Side-chain changes in a minibinder against PqqD

The target is coenzyme PQQ synthesis protein D (PqqD) from Pedobacter sp. BAL39. The site spans a set of strands with exposed methionine, valine and tyrosine side chains, the loops beside them and a neighbouring helical surface.

Target sequence: MDKIQLSTLIERNPEIMATAIDGEFVMMSIETGKYYGLNNIGSRIWELIEKKSDVTSICHQLTEEYNVIEDECNQQVIELLEQMKAQNIINTY

Starting binder, 63 residues: MKLSKKQMRRFKRQARRIAKEAGIEEELDFDIEDPDEFLHEFLKILKKYRPDMFQRISFSESQ

Here is the predicted structure of the unmutated complex.
Amino acid sequence: MDKIQLSTLIERNPEIMATAIDGEFVMMSIETGKYYGLNNIGSRIWELIEKKSDVTSICHQLTEEYNVIEDECNQQVIELLEQMKAQNIINTY
Amino acid sequence: MKLSKKQMRRFKRQARRIAKEAGIEEELDFDIEDPDEFLHEFLKILKKYRPDMFQRISFSESQ
């Protein structure tokens, strides 16, 4: 099982259908029929990976938007991305 | 956000089955032709009445 690192490339799984409801994404997998809700940070990450992006770029953008400490942002972003990967919401490379 | 016509057909079939199982079929308008509008309305109603069906993706400290 590969761990997500700062250099890992993140890409949306095209089988995930998503729409924004009250500023947060709600999602469904056409393949599995499972449903997901992202919090506001996860929703921003979803927007940032509209095009394939590495973790470093995602974290950099988030630290600028949320005025947080970079090391804390990296840790929490990676944790969130691991959850999304485990649910097959994203593909990693 | 775009769906192919094939994806839309599969989605509407699944959405109707799910809406029946969730007891919210009468809350939904299956005559909506725009795929993005239908997806939005379907997930909005499903989340409102059946939030228990959604897996939450959040920071570990909040869950």

The binder lays two helices across target M17, T19, V26, M28 and Y35. A short binder strand pairs with the backbone of target Y35 and G37, and the tail reaches the target helix bearing Q76, L80 and Q83. All structures and binding outcomes here are computed predictions, with nothing measured at the bench.

1. The first round combines I18→L, F42→L and S60→Q. I18 in the first helix touches target Y35, F42 in the second rests on target M28, and S60 in the tail hydrogen-bonds to target E79. The variant scores level with the start, which remains the running best. L18 reaches both M28 and Y35, L42 only grazes M28, and Q60 has no lasting partner, so gains and losses may cancel.

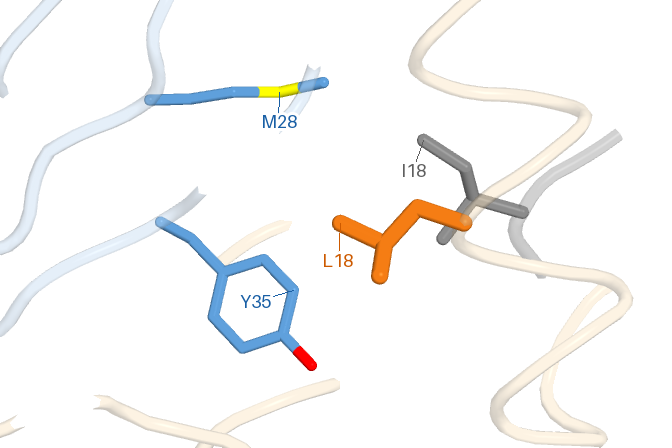
I18→L beside target M28 and Y35, with the old side chain gray, the new one orange and target residues blue. Dashes in these pictures mark polar contacts in a single prediction; some don't hold up in repeat predictions, and the text doesn't count them.

2. F42→L is now made alone, shrinking the side chain that lies on target M28. The modelled interface improves greatly, and the substitution is kept. L42 makes no steady target contact, but binder I18 now reaches M28, and binder Q7 and R17 hydrogen-bond to target E15 and the G33 backbone, respectively. Removing the ring may let the first helix settle. Its companions in round 1 apparently offset this benefit.

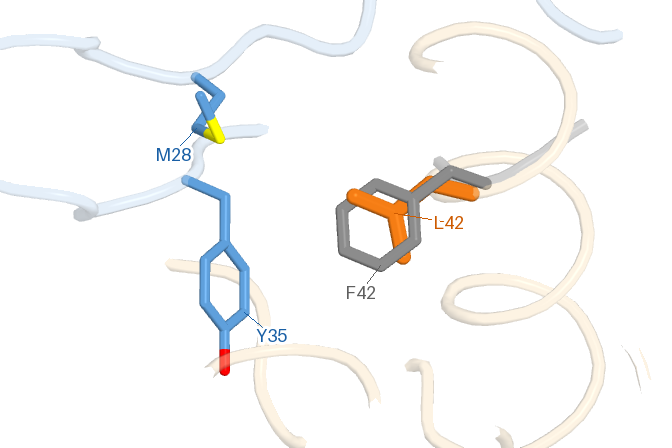
F42→L with target M28 and Y35.

3. K44→I alters a second-helix contact with target I21, while F59→W enlarges a tail residue lying against target I41, Q76 and L80. The pair scores far below the running best. I44 still touches I21. W59 hydrogen-bonds to Q76 and trades L80 for target V77, losing a backbone hydrogen bond to target Q83. The indole may be too bulky here, though the lysine's loss could also matter.

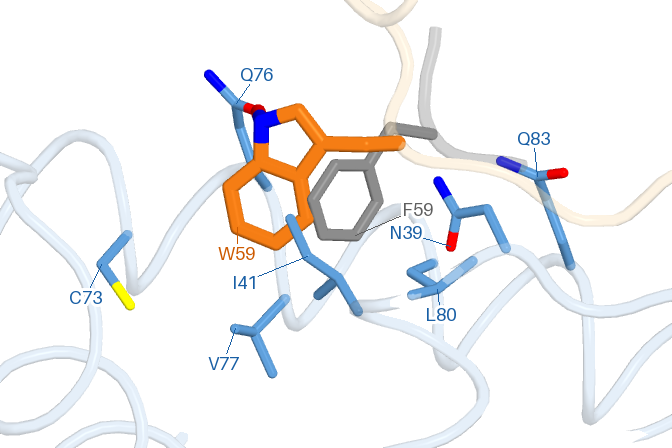
F59→W among target I41, Q76, V77, L80 and Q83.

4. The first helix takes R10→H, F11→Y and E21→M. R10 hydrogen-bonds to the backbone of target I30 and E31, F11 sits on target M17 and M28, and E21 has no stable contact. The modelled interface deteriorates sharply. H10 touches I30 without those bonds, Y11 keeps both methionines, and M21 stays unengaged. Histidine's shorter reach, or a hydroxyl in a nonpolar patch, could be responsible.

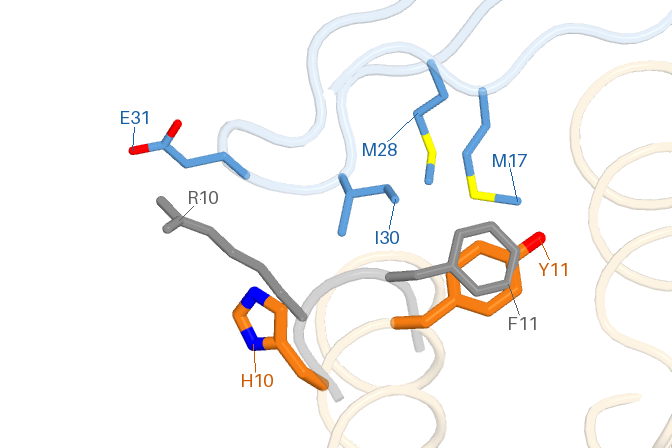
F11→Y and R10→H with target M17, M28, I30 and E31.

5. Q14→N shortens a first-helix residue touching target M28 and G33, and L43→F enlarges a second-helix residue on target V26 and M27. This design scores above the running best, and both substitutions carry forward. N14 adds a hydrogen bond to the backbone of target I30, while F43 extends its coverage to target T19, M28 and Y35. A broad ring plausibly suits this hydrophobic face, but either change could supply the gain.

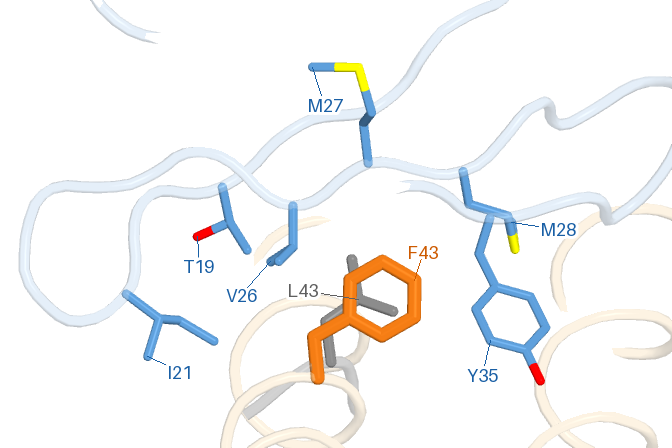
L43→F with target T19, V26, M27, M28 and Y35.

6. Next come Q7→Y, I18→R and L39→F, all in the helices. Q7 hydrogen-bonds to target E15, I18 covers target M28 and Y35, and L39 meets target M17, A18 and M28. Together they are expected to hurt. Y7 exchanges the hydrogen bond for contact with target I30, R18 disengages, and F39 loses A18. Putting a charge where isoleucine covered nonpolar surface is one likely cost.

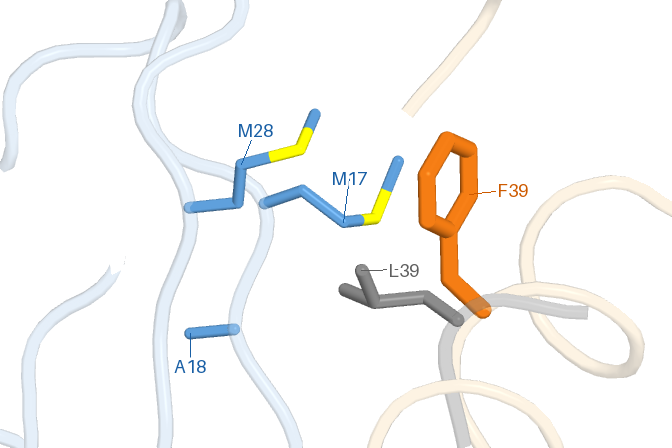
L39→F beside target M17, A18 and M28.

7. Two loop phenylalanines change, F54→Y and F59→H. F54 lies on target V26, Y35 and Y36, whereas F59 by now only brushes the target helix. The result scores below the running best. Y54 keeps V26 but leaves both tyrosines for target I21, and H59 holds no contact. Both positions become more polar, and the lost aromatic packing at 54 may be what counts.

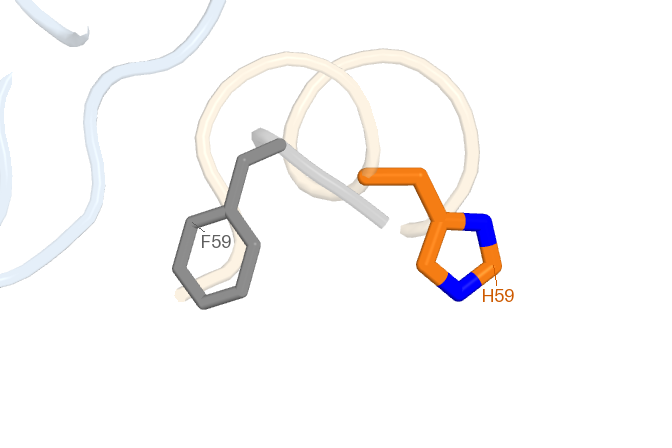
F59→H, with the old binder laid onto the new pose and no target residue near enough to draw.

8. K47→R changes a second-helix lysine that touches target I21, hydrogen-bonds to its backbone and forms a salt bridge with target E24. The modelled interface deteriorates. Arginine preserves all three interactions, so the local contacts do not explain this. Elsewhere binder R10 loses its packing against target I30, and binder F54 against target Y36, perhaps because the larger head group nudges the binder.

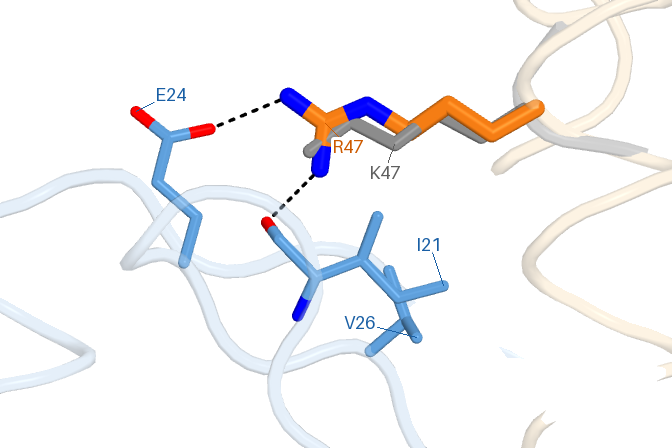
K47→R with target I21, E24 and V26.

9. K47→F replaces the same lysine, alongside I57→N in the binder strand. I57 contacts target Y36, L38 and I89 and pairs with the backbone of target G37. The combination is expected to hurt. F47 retains only packing against target I21, N57 touches only target Y35, and binder Q55 loses its backbone bond to Y35. Both positions seem mismatched, since a ring cannot form a salt bridge and an amide suits a hydrophobic patch poorly.

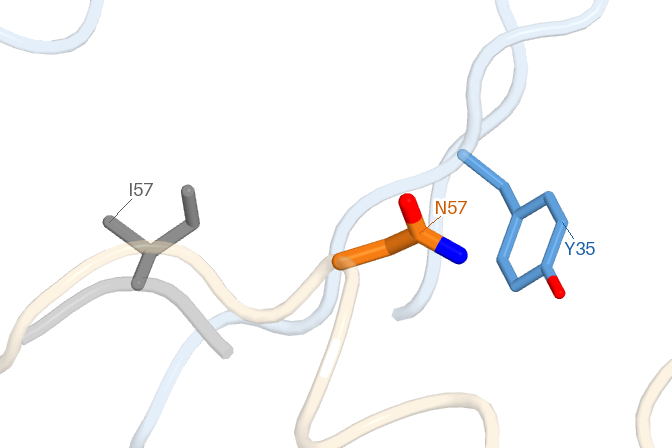
I57→N near target Y35, with the old binder laid onto the new pose.

10. Three lysines enter through Q7→K, L46→K and R56→K. Q7 bonds to target E15, L46 in the second helix leans on target Y35, and R56 in the strand skims target G37. The variant scores below the running best. K7 forms a salt bridge with E15 and K46 hydrogen-bonds to Y35, but K56 is unengaged and binder F43 loses target T19 and M27. The new polar contacts apparently fail to repay the lost packing.

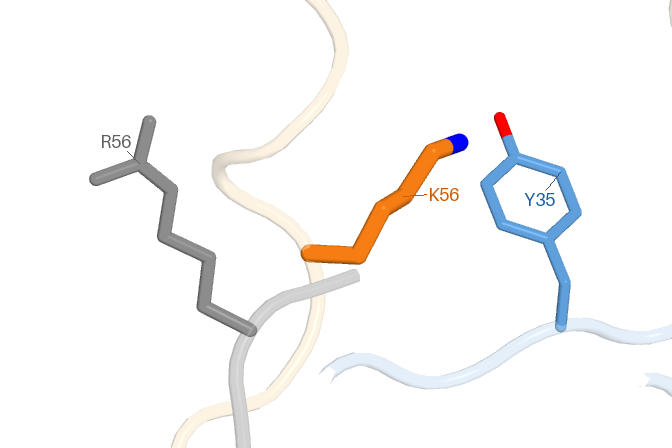
R56→K with target Y35, the old binder superimposed on the new pose.

11. D36→P sits near the start of the second helix, where the aspartate scarcely reaches target M17. This substitution is expected to hurt. Proline does rest against M17, but binder F43 loses target T19. Its rigid backbone may shift the helix, or the aspartate's charge may have stabilised the helix's amino end.

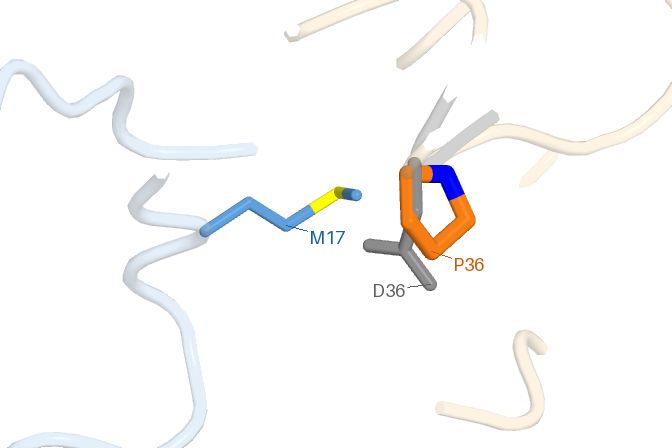
D36→P beside target M17.

12. This round joins R17→K, D36→K and I57→R. Binder R17 bonds to the backbone of target G33, D36 grazes target M17, and I57 lies against target Y36, L38 and I89. The modelled interface deteriorates severely. K17 loses its bond and K36 makes only glancing contacts. R57 keeps the strand pairing but leaves the hydrophobic patch to hydrogen-bond with target Y35. As in round 9, vacating that patch is a plausible cost, though not an isolated one.

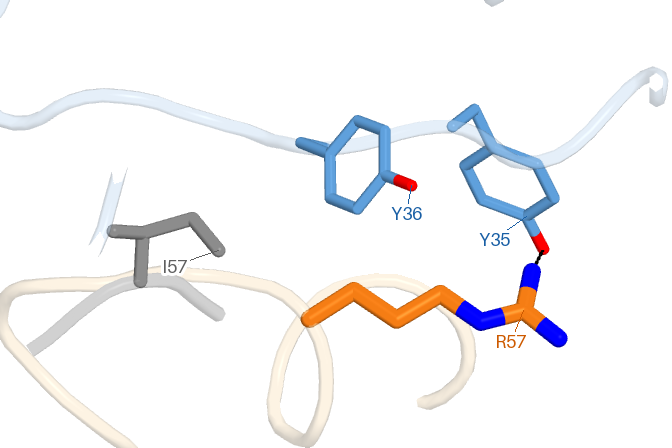
I57→R with target Y35 and Y36, the old binder laid onto the new pose.

13. M1→F, H40→I and K47→F are tried together. The terminal M1 touches target M17 and I30, H40 in the second helix hydrogen-bonds to target T19, and K47 engages target I21 and E24. The design scores far below the running best. F1 moves from I30 to target I16, I40 touches T19 without a hydrogen bond, and F47 has no steady partner. This edge of the site probably needs its polar partners.

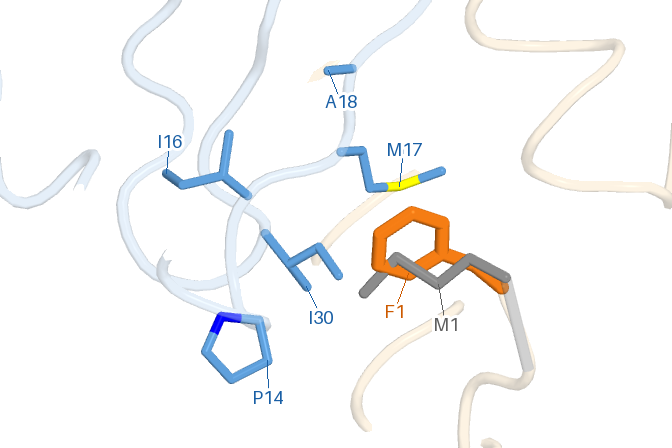
M1→F among target P14, I16, M17, A18 and I30.

14. F43→M replaces the ring spanning the target strands, and Q55→I changes a strand residue that touches target Y36 and hydrogen-bonds to target Q87. The modelled interface holds about level, and neither is kept. M43 reaches only target T19 and V26, while I55 preserves the backbone pairing and lies on target K34 and Y36. Isoleucine's preference for strands might offset the reduced coverage at 43.

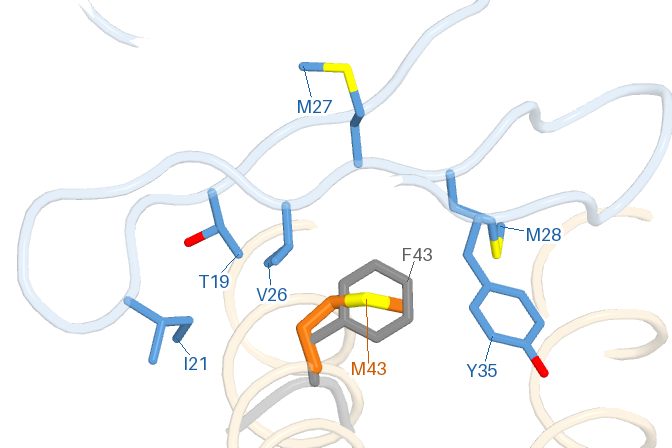
F43→M with target T19, V26, M27, M28 and Y35.

15. In the first helix, N14→Q restores the original residue beside target M28, I30 and G33, and I18→S shrinks the side chain covering target M28 and Y35. The pair is expected to hurt badly. Q14 bonds to the backbone of target I30 and E31, and S18 bonds to Y35 but gives up M28. Extra hydrogen bonds seem a poor exchange for hydrophobic cover, although the two effects cannot be separated.

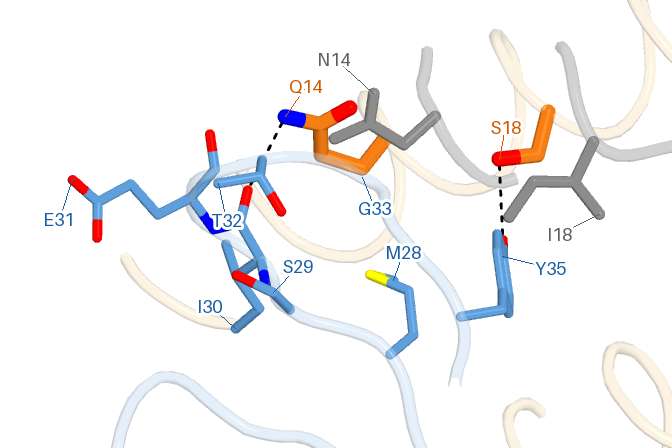
N14→Q and I18→S with target M28, I30, E31, G33 and Y35.

16. M53→F changes a loop residue resting on target Y35. It scores below the running best. The ring hardly meets Y35, neighbouring binder F54 loses target Y36, and the salt bridge from binder K47 to target E24 disappears. Flexible methionine probably fits against the tyrosine in a way that a rigid ring cannot.

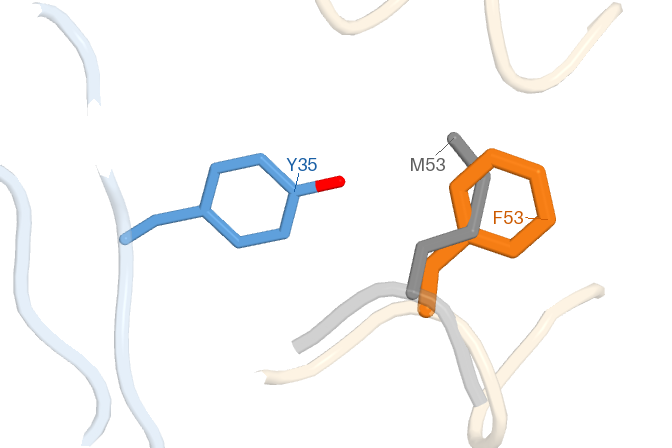
M53→F beside target Y35.

17. The strand and tail take Q55→F, R56→L and F59→N. Q55 contacts target Y36 and Q87, R56 skims target G37, and F59 sits loosely by the target helix. The modelled interface improves, and all three are kept. F55 lies on Y36 and Q87 with its backbone pairing intact, L56 settles on G37, and N59 hydrogen-bonds to target N39 and Q76. Binder I57 gains a backbone bond to N39, suggesting that the three together support a longer strand pairing.

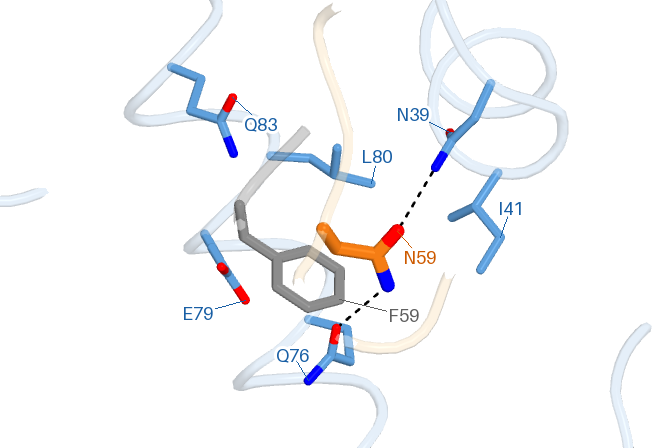
F59→N among target N39, I41, Q76, E79, L80 and Q83.

18. L56→K alters the strand contact with target G37, and S62→T alters a tail residue hydrogen-bonded to target N39. The variant scores about the same as the running best, which stays. K56 only brushes target G37 and Q83, and T62 loses its bond. Those contacts may be dispensable, or a regained bond from binder K47 to the backbone of target I21 may compensate.

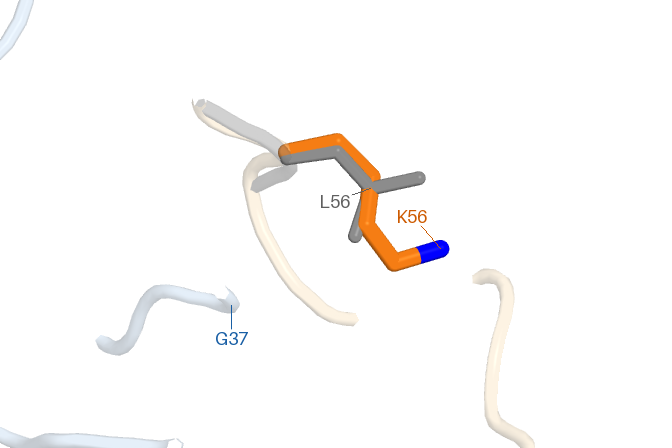
L56→K beside target G37.

19. R17→I replaces the arginine bonded to the backbone of target G33, and P35→I replaces a second-helix proline grazing target M17. The modelled interface deteriorates greatly. I35 gains contact with M17, but binder I17 has no partner, and binder N14 and L39 both lose target M28. Losing either the arginine's anchor or the proline's shaping of the helix start could unseat the helices.

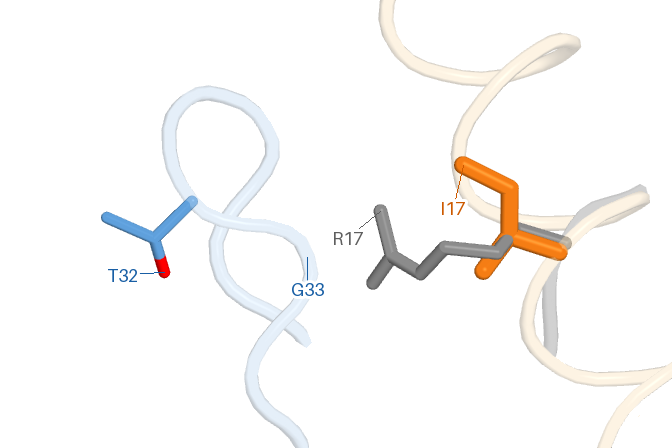
R17→I with target T32 and G33.

The best design overall comes from round 17 and carries Q14→N, F42→L, L43→F, Q55→F, R56→L and F59→N. It scores far above the start, and its interface is predicted with confidence.

Final binder sequence: MKLSKKQMRRFKRNARRIAKEAGIEEELDFDIEDPDEFLHELFKILKKYRPDMFFLISNSESQ

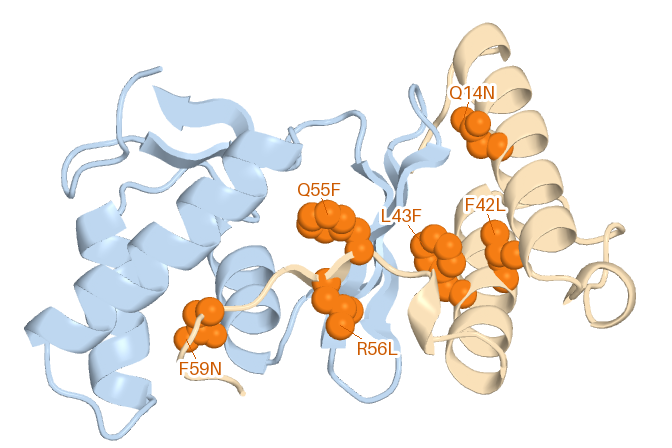
The final complex, with the target pale blue, the binder pale orange and side chains that differ from the start as orange spheres.

The predictions favor a binder that covers target M17, V26, M28 and Y35 with well-fitted hydrophobic side chains, here F11, I18, L39, F43, L46, M53 and F54. Size matters position by position: single substitutions favor leucine at 42 and methionine at 53 over phenylalanine. Around this core they favor polar side chains, with binder R10, N14 and R17 bonding to the target loop backbone, H40 to target T19, and lysine rather than arginine at 47 facing target E24.

They also favor a strand paired with target Y35, G37 and N39, with isoleucine at binder 57 and, as a group, F55, L56 and N59. Binder positions 56 and 62 look tolerant. Proline at 36 is disfavored on its own. The other things to avoid are inferred from combined substitutions: polar or charged residues at binder 18, 46 and 57, tryptophan at 59, and hydrophobic replacements for the polar contacts at 17, 40 and 47.